The target is a Flavobacteriaceae protein known as antitoxin Xre/MbcA/ParS-like toxin-binding domain-containing protein.

Target sequence: MQDLKKELIDLKKYGESVFEDKTNFEKWLKTKSKALGGITPESLLNSARGIQKVMDALGRIEHGILA

Starting antibody Fv, with each chain numbered sequentially: VH: EVQLVESGGGLVKPGGSLKLSCAASGFTFSDYIMSWVRQTPEKRLELVAHISRLSFYSYYPDTVKGRFTISRDNAKNTLYLQMSSLKSEDTAMYYCTRLDVSEQVLAYWGQGTTLTVSS VL: DIVMTQSHKFMSTSVGDRVSITCKASQDVSSYLAWYQQRPGQSPKLLIYSASSRHTGVPDRFTGSGSGTDFTFTISSVQAEDLAVYYCQQGYDESFTFGGGTKLEIK

Modelled complex:
């Protein structure tokens, strides 16, 4: 089993910085995302690959171009 | 006043490596996405990389992905571009730029530093 | 990638003339379109953002228009200092692709 603790800490830090509001970030995690194929970001947080997909989605939101 | 000052350019042989630096002042560096843009001898402008405010996300076009790494040190107000496996096509003036995300523009540019990749 | 095309590489004009430079996107970029000026020996300088908004300090003679795929940059009365290359750039996606540039020559 892969230890994902560091990756999840980094994701939380990044997501809270992108949304500048912890509540809005947590809401986003629980909302189905078209950019992720209609699933919730939180559903991807059980693997390193899934966490990276969520990090990339946060990167695009921070750049403000194509959420 | 916003200032961006690039350094570290030079002459390198194909396959070589070089690291560029950009010293930033006149604004809160950690609040901004930063970018590198290059201008070829033919005067084409090409985005090279973007880096997020906390370095958790970076973008590269396919032309440089895997060969170039953008990084930043927010404590030193410095942006970096590590370049490796250099090709003659990488010959250009390299500009440090600040991305103003609300307008999706590169509002501030440094004076540039020149990389020449030649045998 | 979104390809930005400026059909004229060179344009020649005289002081006092009106000149328009075009930029075409290979796909709809909404209004995420910027125009930059690069004078000889200088770095690019932002003039227009969001297709039609002037950046701070840019003179009124510089205007931009268009949306979607077809964009126009206009200098209403050319001055000698407007000798430069003009670039468009899409900000619709993160690739931030540029047009090839249009060099304005003042005769």
């Amino acid at each position: 089993m892969q230890d994902l603790k560091k990756e999840l800490i980094d994701l939380k830090k990044y997501g809270e910085s992108v949304f500048e509001d912890k509540t809005n970030f947590e809401k986003w995690l629980k909302t189905k995302s078209k950019a992720l194929g209609g699933i919730t970001p939180e559903s991807l947080l059980n693997s390193a690959r899934g966490i990276q997909k969520v990090m990339d989605a946060l990167g695009r939101i921070e750049h403000g171009i194509l959420a | 006043e916003v200032q961006l000052v690039e350094s570290g350019g030079g002459l390198v042989k194909p396959g070589g490596s070089l690291k560029l630096s950009c010293a930033a002042s006149g604004f809160t560096f950690s609040d901004y996405i930063m970018s590198w843009v290059r201008q070829t001898p033919e005067k084409r402008l090409e985005l090279v990389a973007h880096i997020s405010r906390l370095s958790f996300y970076s973008y590269y076009p396919d032309t440089v992905k895997g060969r170039f790494t953008i990084s930043r040190d927010n404590a030193k107000n410095t942006l970096y571009l590590q370049m490796s496996s250099l090709k003659s096509e990488d010959t250009a003036m390299y500009y440090c730029t600040r991305l103003d995300v609300s307008e999706q523009v590169l509002a501030y540019w440094g004076q540039g530093t020149t990389l020449t990749v030649s045998s | 990638d979104i390809v930005m095309t400026q059909s004229h590489k060179f344009m020649s004009t005289s002081v006092g003339d009106r000149v328009s430079i075009t930029c075409k996107a290979s796909q709809d970029v909404s209004s995420y379109l910027a125009w930059y000026q690069q004078r000889p020996g200088q770095s690019p300088k932002l003039l227009i953002y969001s297709a039609s908004s002037r950046h701070t300090g840019v003179p009124d003679r510089f205007t931009g228009s268009g949306s979607g795929t077809d964009f126009t940059f206009t200098i209403s009365s050319v001055q000698a200092e407007d000798l430069a290359v003009y670039y468009c750039q899409q900000g619709y996606d993160e690739s931030f692709t540029f047009g090839g540039g249009t060099k304005l020559e003042i005769k």

Every structure here, like every gain, loss or tie in binding, is computed rather than measured.

## Variant 1: VH R53H

VH R53, in CDR-H2, forms salt bridges with target E20 and E62 and hydrogen bonds to the backbone of target S17. With histidine in its place, the complex is predicted to bind less tightly than the starting design.

The variant has no reliable pose. Histidine is shorter and mostly uncharged, so it probably cannot replace arginine's pairing with the acidic side chains. Arginine stays.

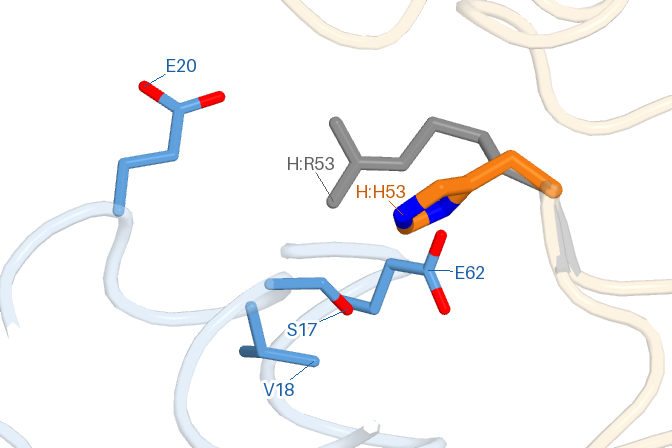
VH R53H overlaid on the earlier pose, with the old side chain in gray, the new one in orange, and target S17, V18, E20 and E62 in blue. These views use one predicted model apiece and draw its polar contacts as dashes; the text follows the consensus of the predictions, so the two can differ.

## Variant 2: VH L54R and VH Q104R

VH L54 only grazes target S17, while VH Q104, in CDR-H3, hydrogen bonds to the backbone of target H63. If both become arginine, the starting design is expected to remain the better binder.

Neither edit is kept. Without a dependable structure, there is no telling which one is responsible.

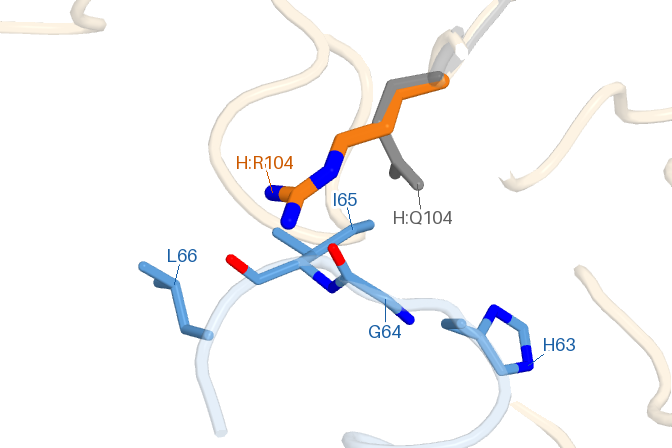
VH Q104R overlaid on the earlier pose, beside target H63, G64, I65 and L66.

## Variant 3: VH L99Y and VL E94I

VH L99, in CDR-H3, makes only faint contact with target H63, and VL E94, in CDR-L3, rests against target I65. With this pair of edits, predicted binding improves, and both are carried forward.

VH Y99 packs against target H63 and hydrogen bonds to its side chain and backbone, while VL I94 also settles against that histidine. Nearby, VH Y57 gains a hydrogen bond to target D56, and VH Q104 switches its bond to the backbone of target G64. Enclosing the histidine more fully may explain the gain, though neither edit can be credited alone.

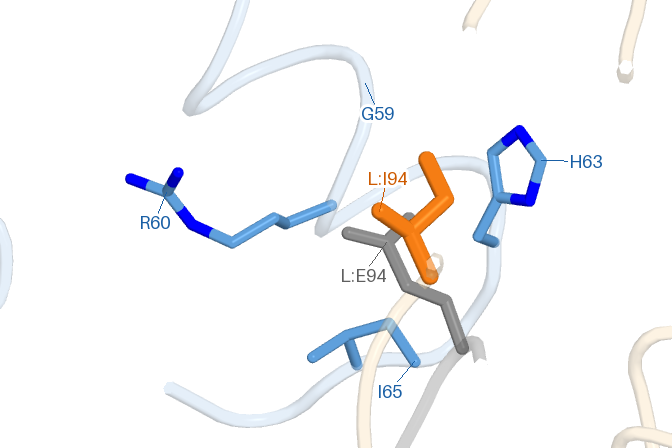
VL E94I with target G59, R60, H63 and I65.

## Variant 4: VH Y57H

VH Y57, in CDR-H2, lies across target Y14, M55, D56 and G59 and hydrogen bonds to the aspartate. The histidine variant is modelled as binding less tightly than the best design so far, and is dropped.

Its placement is uncertain, but a smaller ring probably cannot cover this helical surface and still reach target D56.

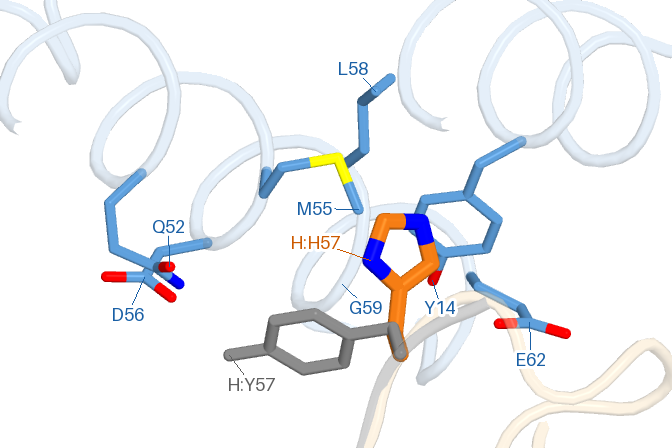
VH Y57H overlaid on the earlier pose, near target Y14, M55, D56 and G59.

## Variant 5: VH Y57K and VL D93L

Here lysine replaces the same tyrosine, and leucine replaces VL D93, which just brushes target I65. If these edits go ahead, the best design so far is predicted to stay the stronger binder, so both are set aside.

No trustworthy pose emerges. Losing tyrosine's broad ring would fit the histidine result, but the VL edit may contribute too.

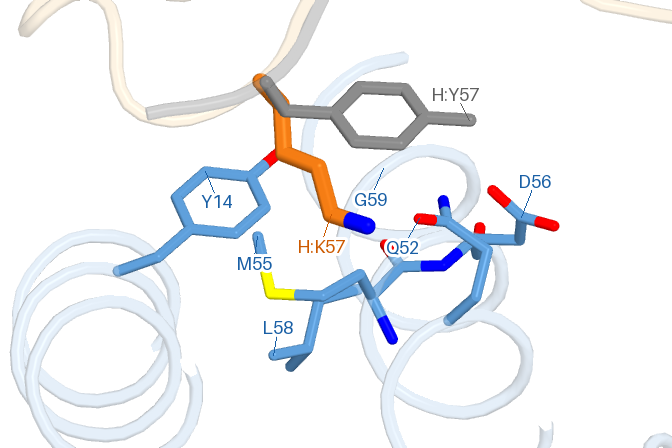
VH Y57K overlaid on the earlier pose, near target Y14, M55, D56 and G59.

## Variant 6: VH Q104R

VH Q104 now hydrogen bonds to the backbone of target G64. When it alone becomes arginine, predicted binding holds, and glutamine is retained.

Arginine keeps that bond and adds packing against target I65, but VH Y57 loses its bond to target D56, so the changes may cancel. This casts suspicion on VH L54R in variant 2, although the surrounding design has since changed.

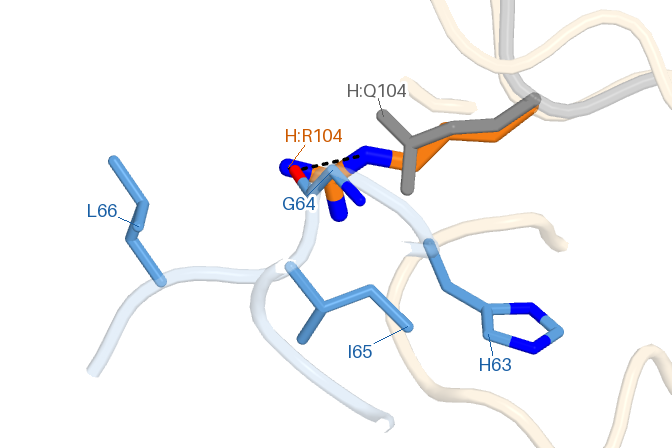
VH Q104R with target H63, G64, I65 and L66.

## Variant 7: VH Y99R

VH Y99 holds target H63 through both packing and hydrogen bonds. The arginine variant is predicted to bind about as tightly as the best design so far, which keeps its tyrosine.

Arginine gives up the packing yet still bonds to the histidine's side chain and backbone, while neighboring contacts shuffle. Hydrogen bonding may therefore matter more here than an aromatic ring.

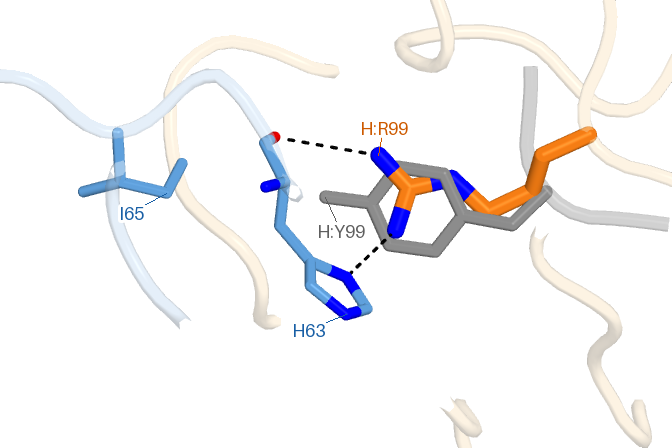
VH Y99R with target H63 and I65.

## Variant 8: VH S52E

VH S52 is a small CDR-H2 residue tucked against target Y14. If it becomes glutamate, the best design so far is expected to be the better binder by far. The edit is rejected.

The new contacts are uncertain. Glutamate may be too large for the space, and it would bring a negative charge close to target E62.

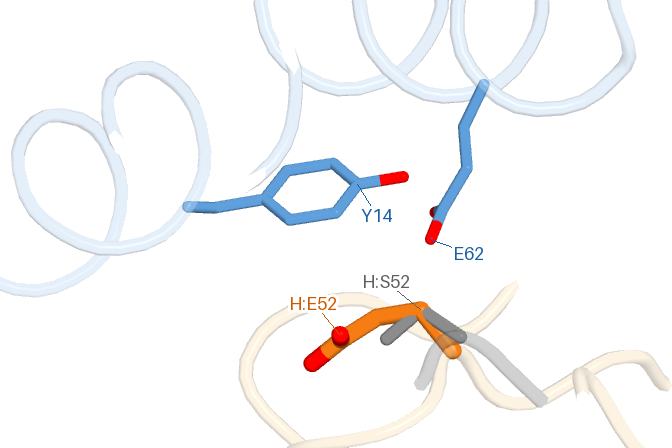
VH S52E with target Y14 and E62.

## Variant 9: VH R53L

At this stage VH R53 forms a salt bridge with target E62 and also bonds to it through its own backbone. With leucine here, computed binding worsens sharply, so arginine stays.

There is no convincing pose, but leucine cannot form a salt bridge. Together with the histidine result, this suggests the position needs a long, positively charged side chain.

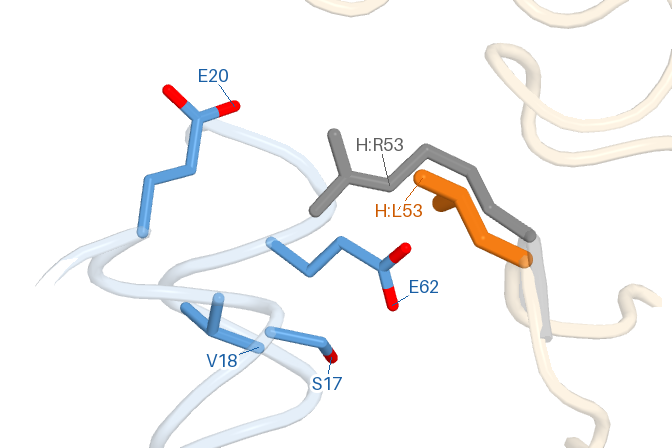
VH R53L overlaid on the earlier pose, beside target S17, V18, E20 and E62.

## Variant 10: VH S52H and VH L54Y

These edits put rings in place of VH S52, which sits against target Y14, and VH L54, which skims target S17. The variant is predicted to bind far less tightly than the best design so far, and is discarded.

It cannot be placed with confidence. Crowding at VH position 52 would match the glutamate result, though the new tyrosine's effect cannot be separated out.

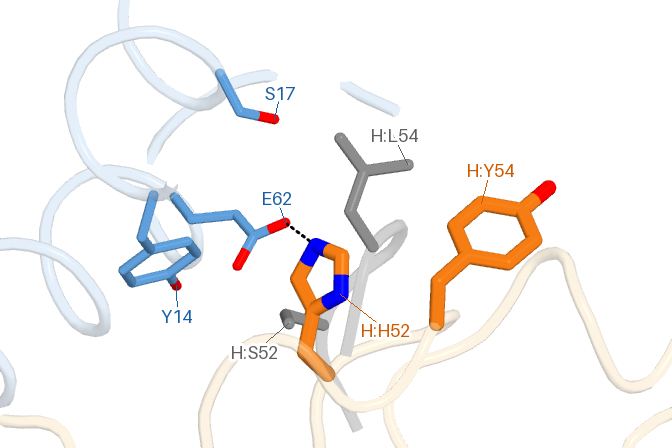
VH S52H and VH L54Y with target Y14, S17 and E62.

## Variant 11: VH F56Q

VH F56, in CDR-H2, lies along a target helix, against D10, K13 and Y14. Should glutamine replace it, the best design so far is expected to bind much better, so phenylalanine remains.

The pose is unresolved. A flexible, polar side chain is probably a poor substitute for a flat ring against target Y14 and the hydrocarbon stem of target K13.

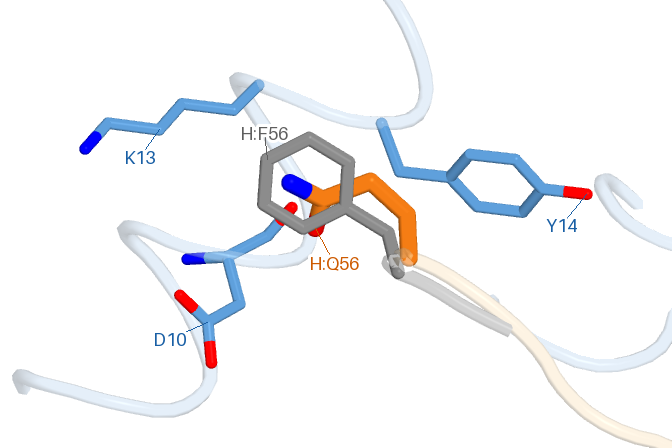
VH F56Q overlaid on the earlier pose, beside target D10, K13 and Y14.

## Variant 12: VH L54K

VH L54 hardly reaches target S17. With lysine here, predicted binding is about unchanged, and the edit is not adopted.

Lysine makes the same glancing contact, and VH Q104 loses its bond to target G64 at no apparent cost. The position seems peripheral, and positive charge here does not by itself explain variant 2.

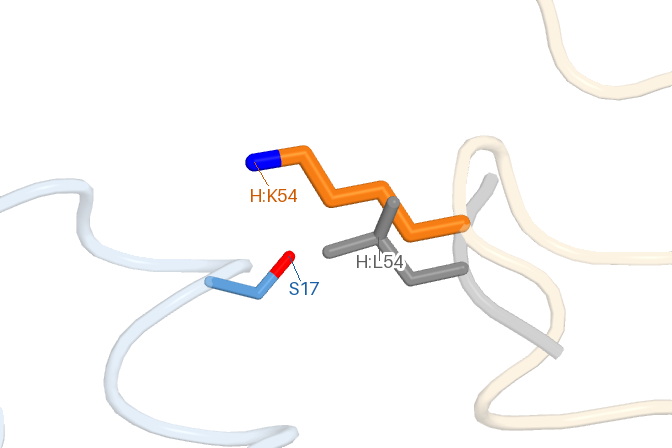
VH L54K with target S17.

## Variant 13: VH I33R

VH I33, in CDR-H1, presses against target E62 and H63. The arginine variant is computed to bind far less tightly than the best design so far, so isoleucine stays.

Arginine could in principle pair with target E62, but no reliable pose supports that. More likely, a long, charged side chain fits badly where a compact, hydrophobic one sits.

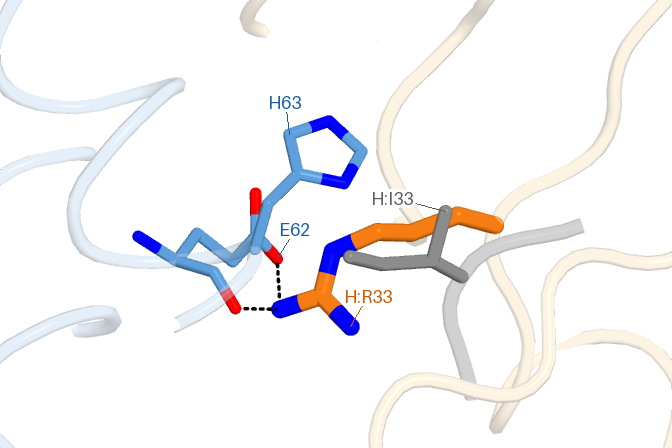
VH I33R with target E62 and H63.

## Variant 14: VH V101T

VH V101, in CDR-H3, lightly touches target E62, H63 and G64. If it becomes threonine, the best design so far is predicted to be outperformed, so this edit is carried forward.

Threonine packs against target H63, and VH Q104 regains a hydrogen bond to that residue's backbone. Swapping a methyl for a hydroxyl may suit this polar helix end, although the threonine shows no hydrogen bond of its own to the target.

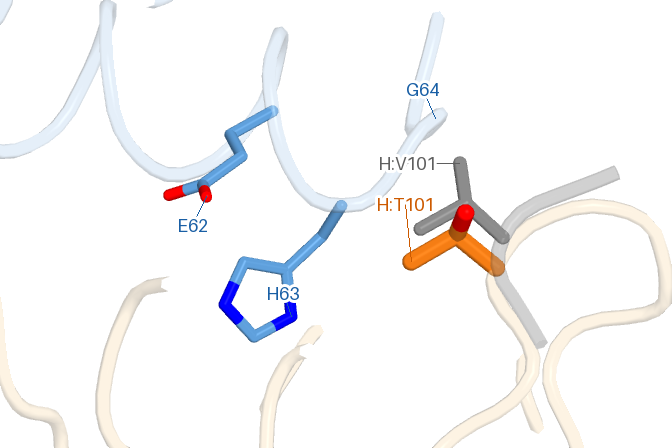
VH V101T with target E62, H63 and G64.

## Variant 15: VH I33R and VH Y57V

This pair alters VH I33, against target E62 and H63, and VH Y57, which spans target Y14, M55, D56 and G59. Modelled binding worsens greatly, and neither edit is kept.

The structure is too uncertain to read. VH I33R was already very costly alone, so the result says little about valine.

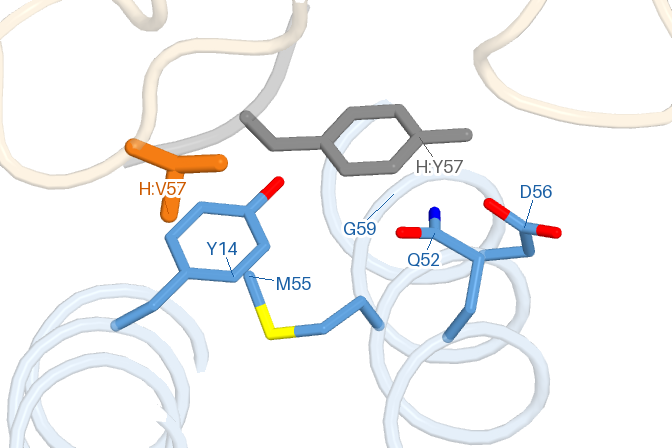
VH Y57V with target Y14, Q52, M55, D56 and G59.

## Variant 16: VH S52T

Threonine adds a methyl group to VH S52, next to target Y14, while keeping a hydroxyl. The complex is predicted to bind less tightly than the best design so far, and the edit is dropped.

Threonine contacts target E62 instead, while VH Y99 loses its bond to the side chain of target H63 and VH Q104 loses its bond to that residue's backbone. Even a little extra bulk seems to disturb the fit.

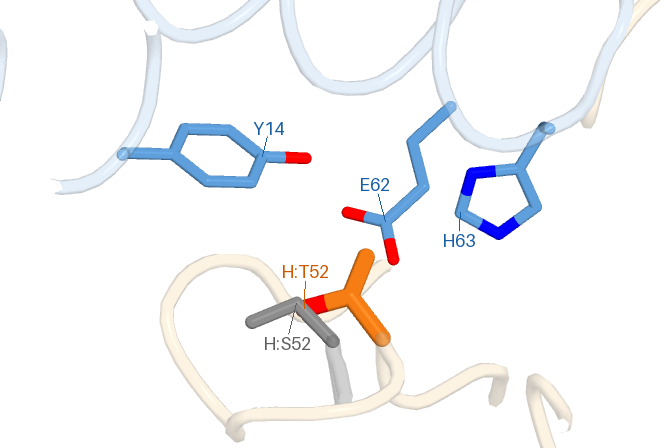
VH S52T with target Y14, E62 and H63.

## Variant 17: VH S52G

Glycine removes the side chain that VH S52 rests against target Y14. If this edit goes ahead, the best design so far is expected to be surpassed, so glycine is adopted.

Glycine itself scarcely touches target E62, but neighboring VH R53 trades packing against that glutamate for a hydrogen bond to its backbone. Extra room or flexibility probably lets the loop settle, which fits the losses seen in every variant with a larger residue here.

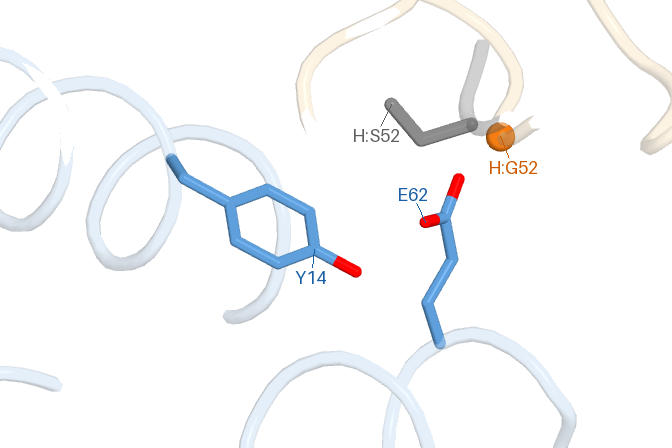
VH S52G with target Y14 and E62.

## The resulting design

The best design overall is variant 17, which carries VH S52G, VH L99Y, VH V101T and VL E94I. It is predicted to bind far better than the starting design, with moderate confidence in the modelled interface.

Final sequence: VH: EVQLVESGGGLVKPGGSLKLSCAASGFTFSDYIMSWVRQTPEKRLELVAHIGRLSFYSYYPDTVKGRFTISRDNAKNTLYLQMSSLKSEDTAMYYCTRYDTSEQVLAYWGQGTTLTVSS VL: DIVMTQSHKFMSTSVGDRVSITCKASQDVSSYLAWYQQRPGQSPKLLIYSASSRHTGVPDRFTGSGSGTDFTFTISSVQAEDLAVYYCQQGYDISFTFGGGTKLEIK

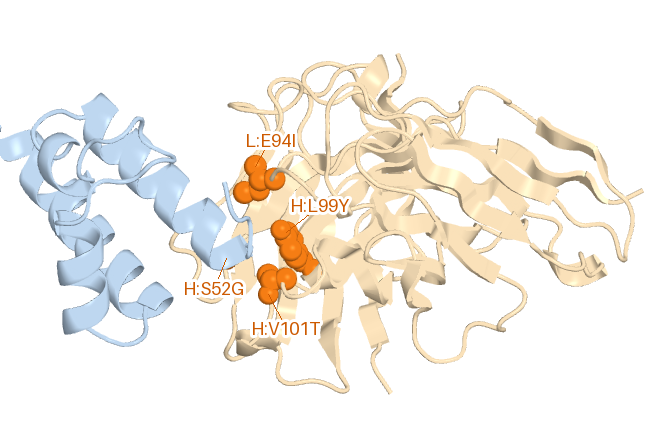
The whole final complex, with the target in pale blue, the binder in pale orange, and side chains that differ from the start as orange spheres.

## What this target wants

The predictions favor a binder that surrounds target H63. That means a hydrogen-bonding tyrosine or arginine at VH 99, threonine over valine at VH 101, and glutamine or arginine at VH 104 to reach the nearby target backbone. VH I33, VH H50 and VL I94 supply packing, though VH H50 was never varied and VL E94I was never tried alone.

In CDR-H2, they favor arginine at VH 53 to pair with target E62, phenylalanine at VH 56 against target K13 and Y14, and tyrosine at VH 57 to span the helices and bond to target D56. Glycine does best among the residues tried at VH 52.

The changes to avoid, by these predictions, are anything larger than serine at VH 52, arginine at VH 33, loss of the positive charge at VH 53, and smaller or more polar replacements for the aromatic rings at VH 56 and VH 57.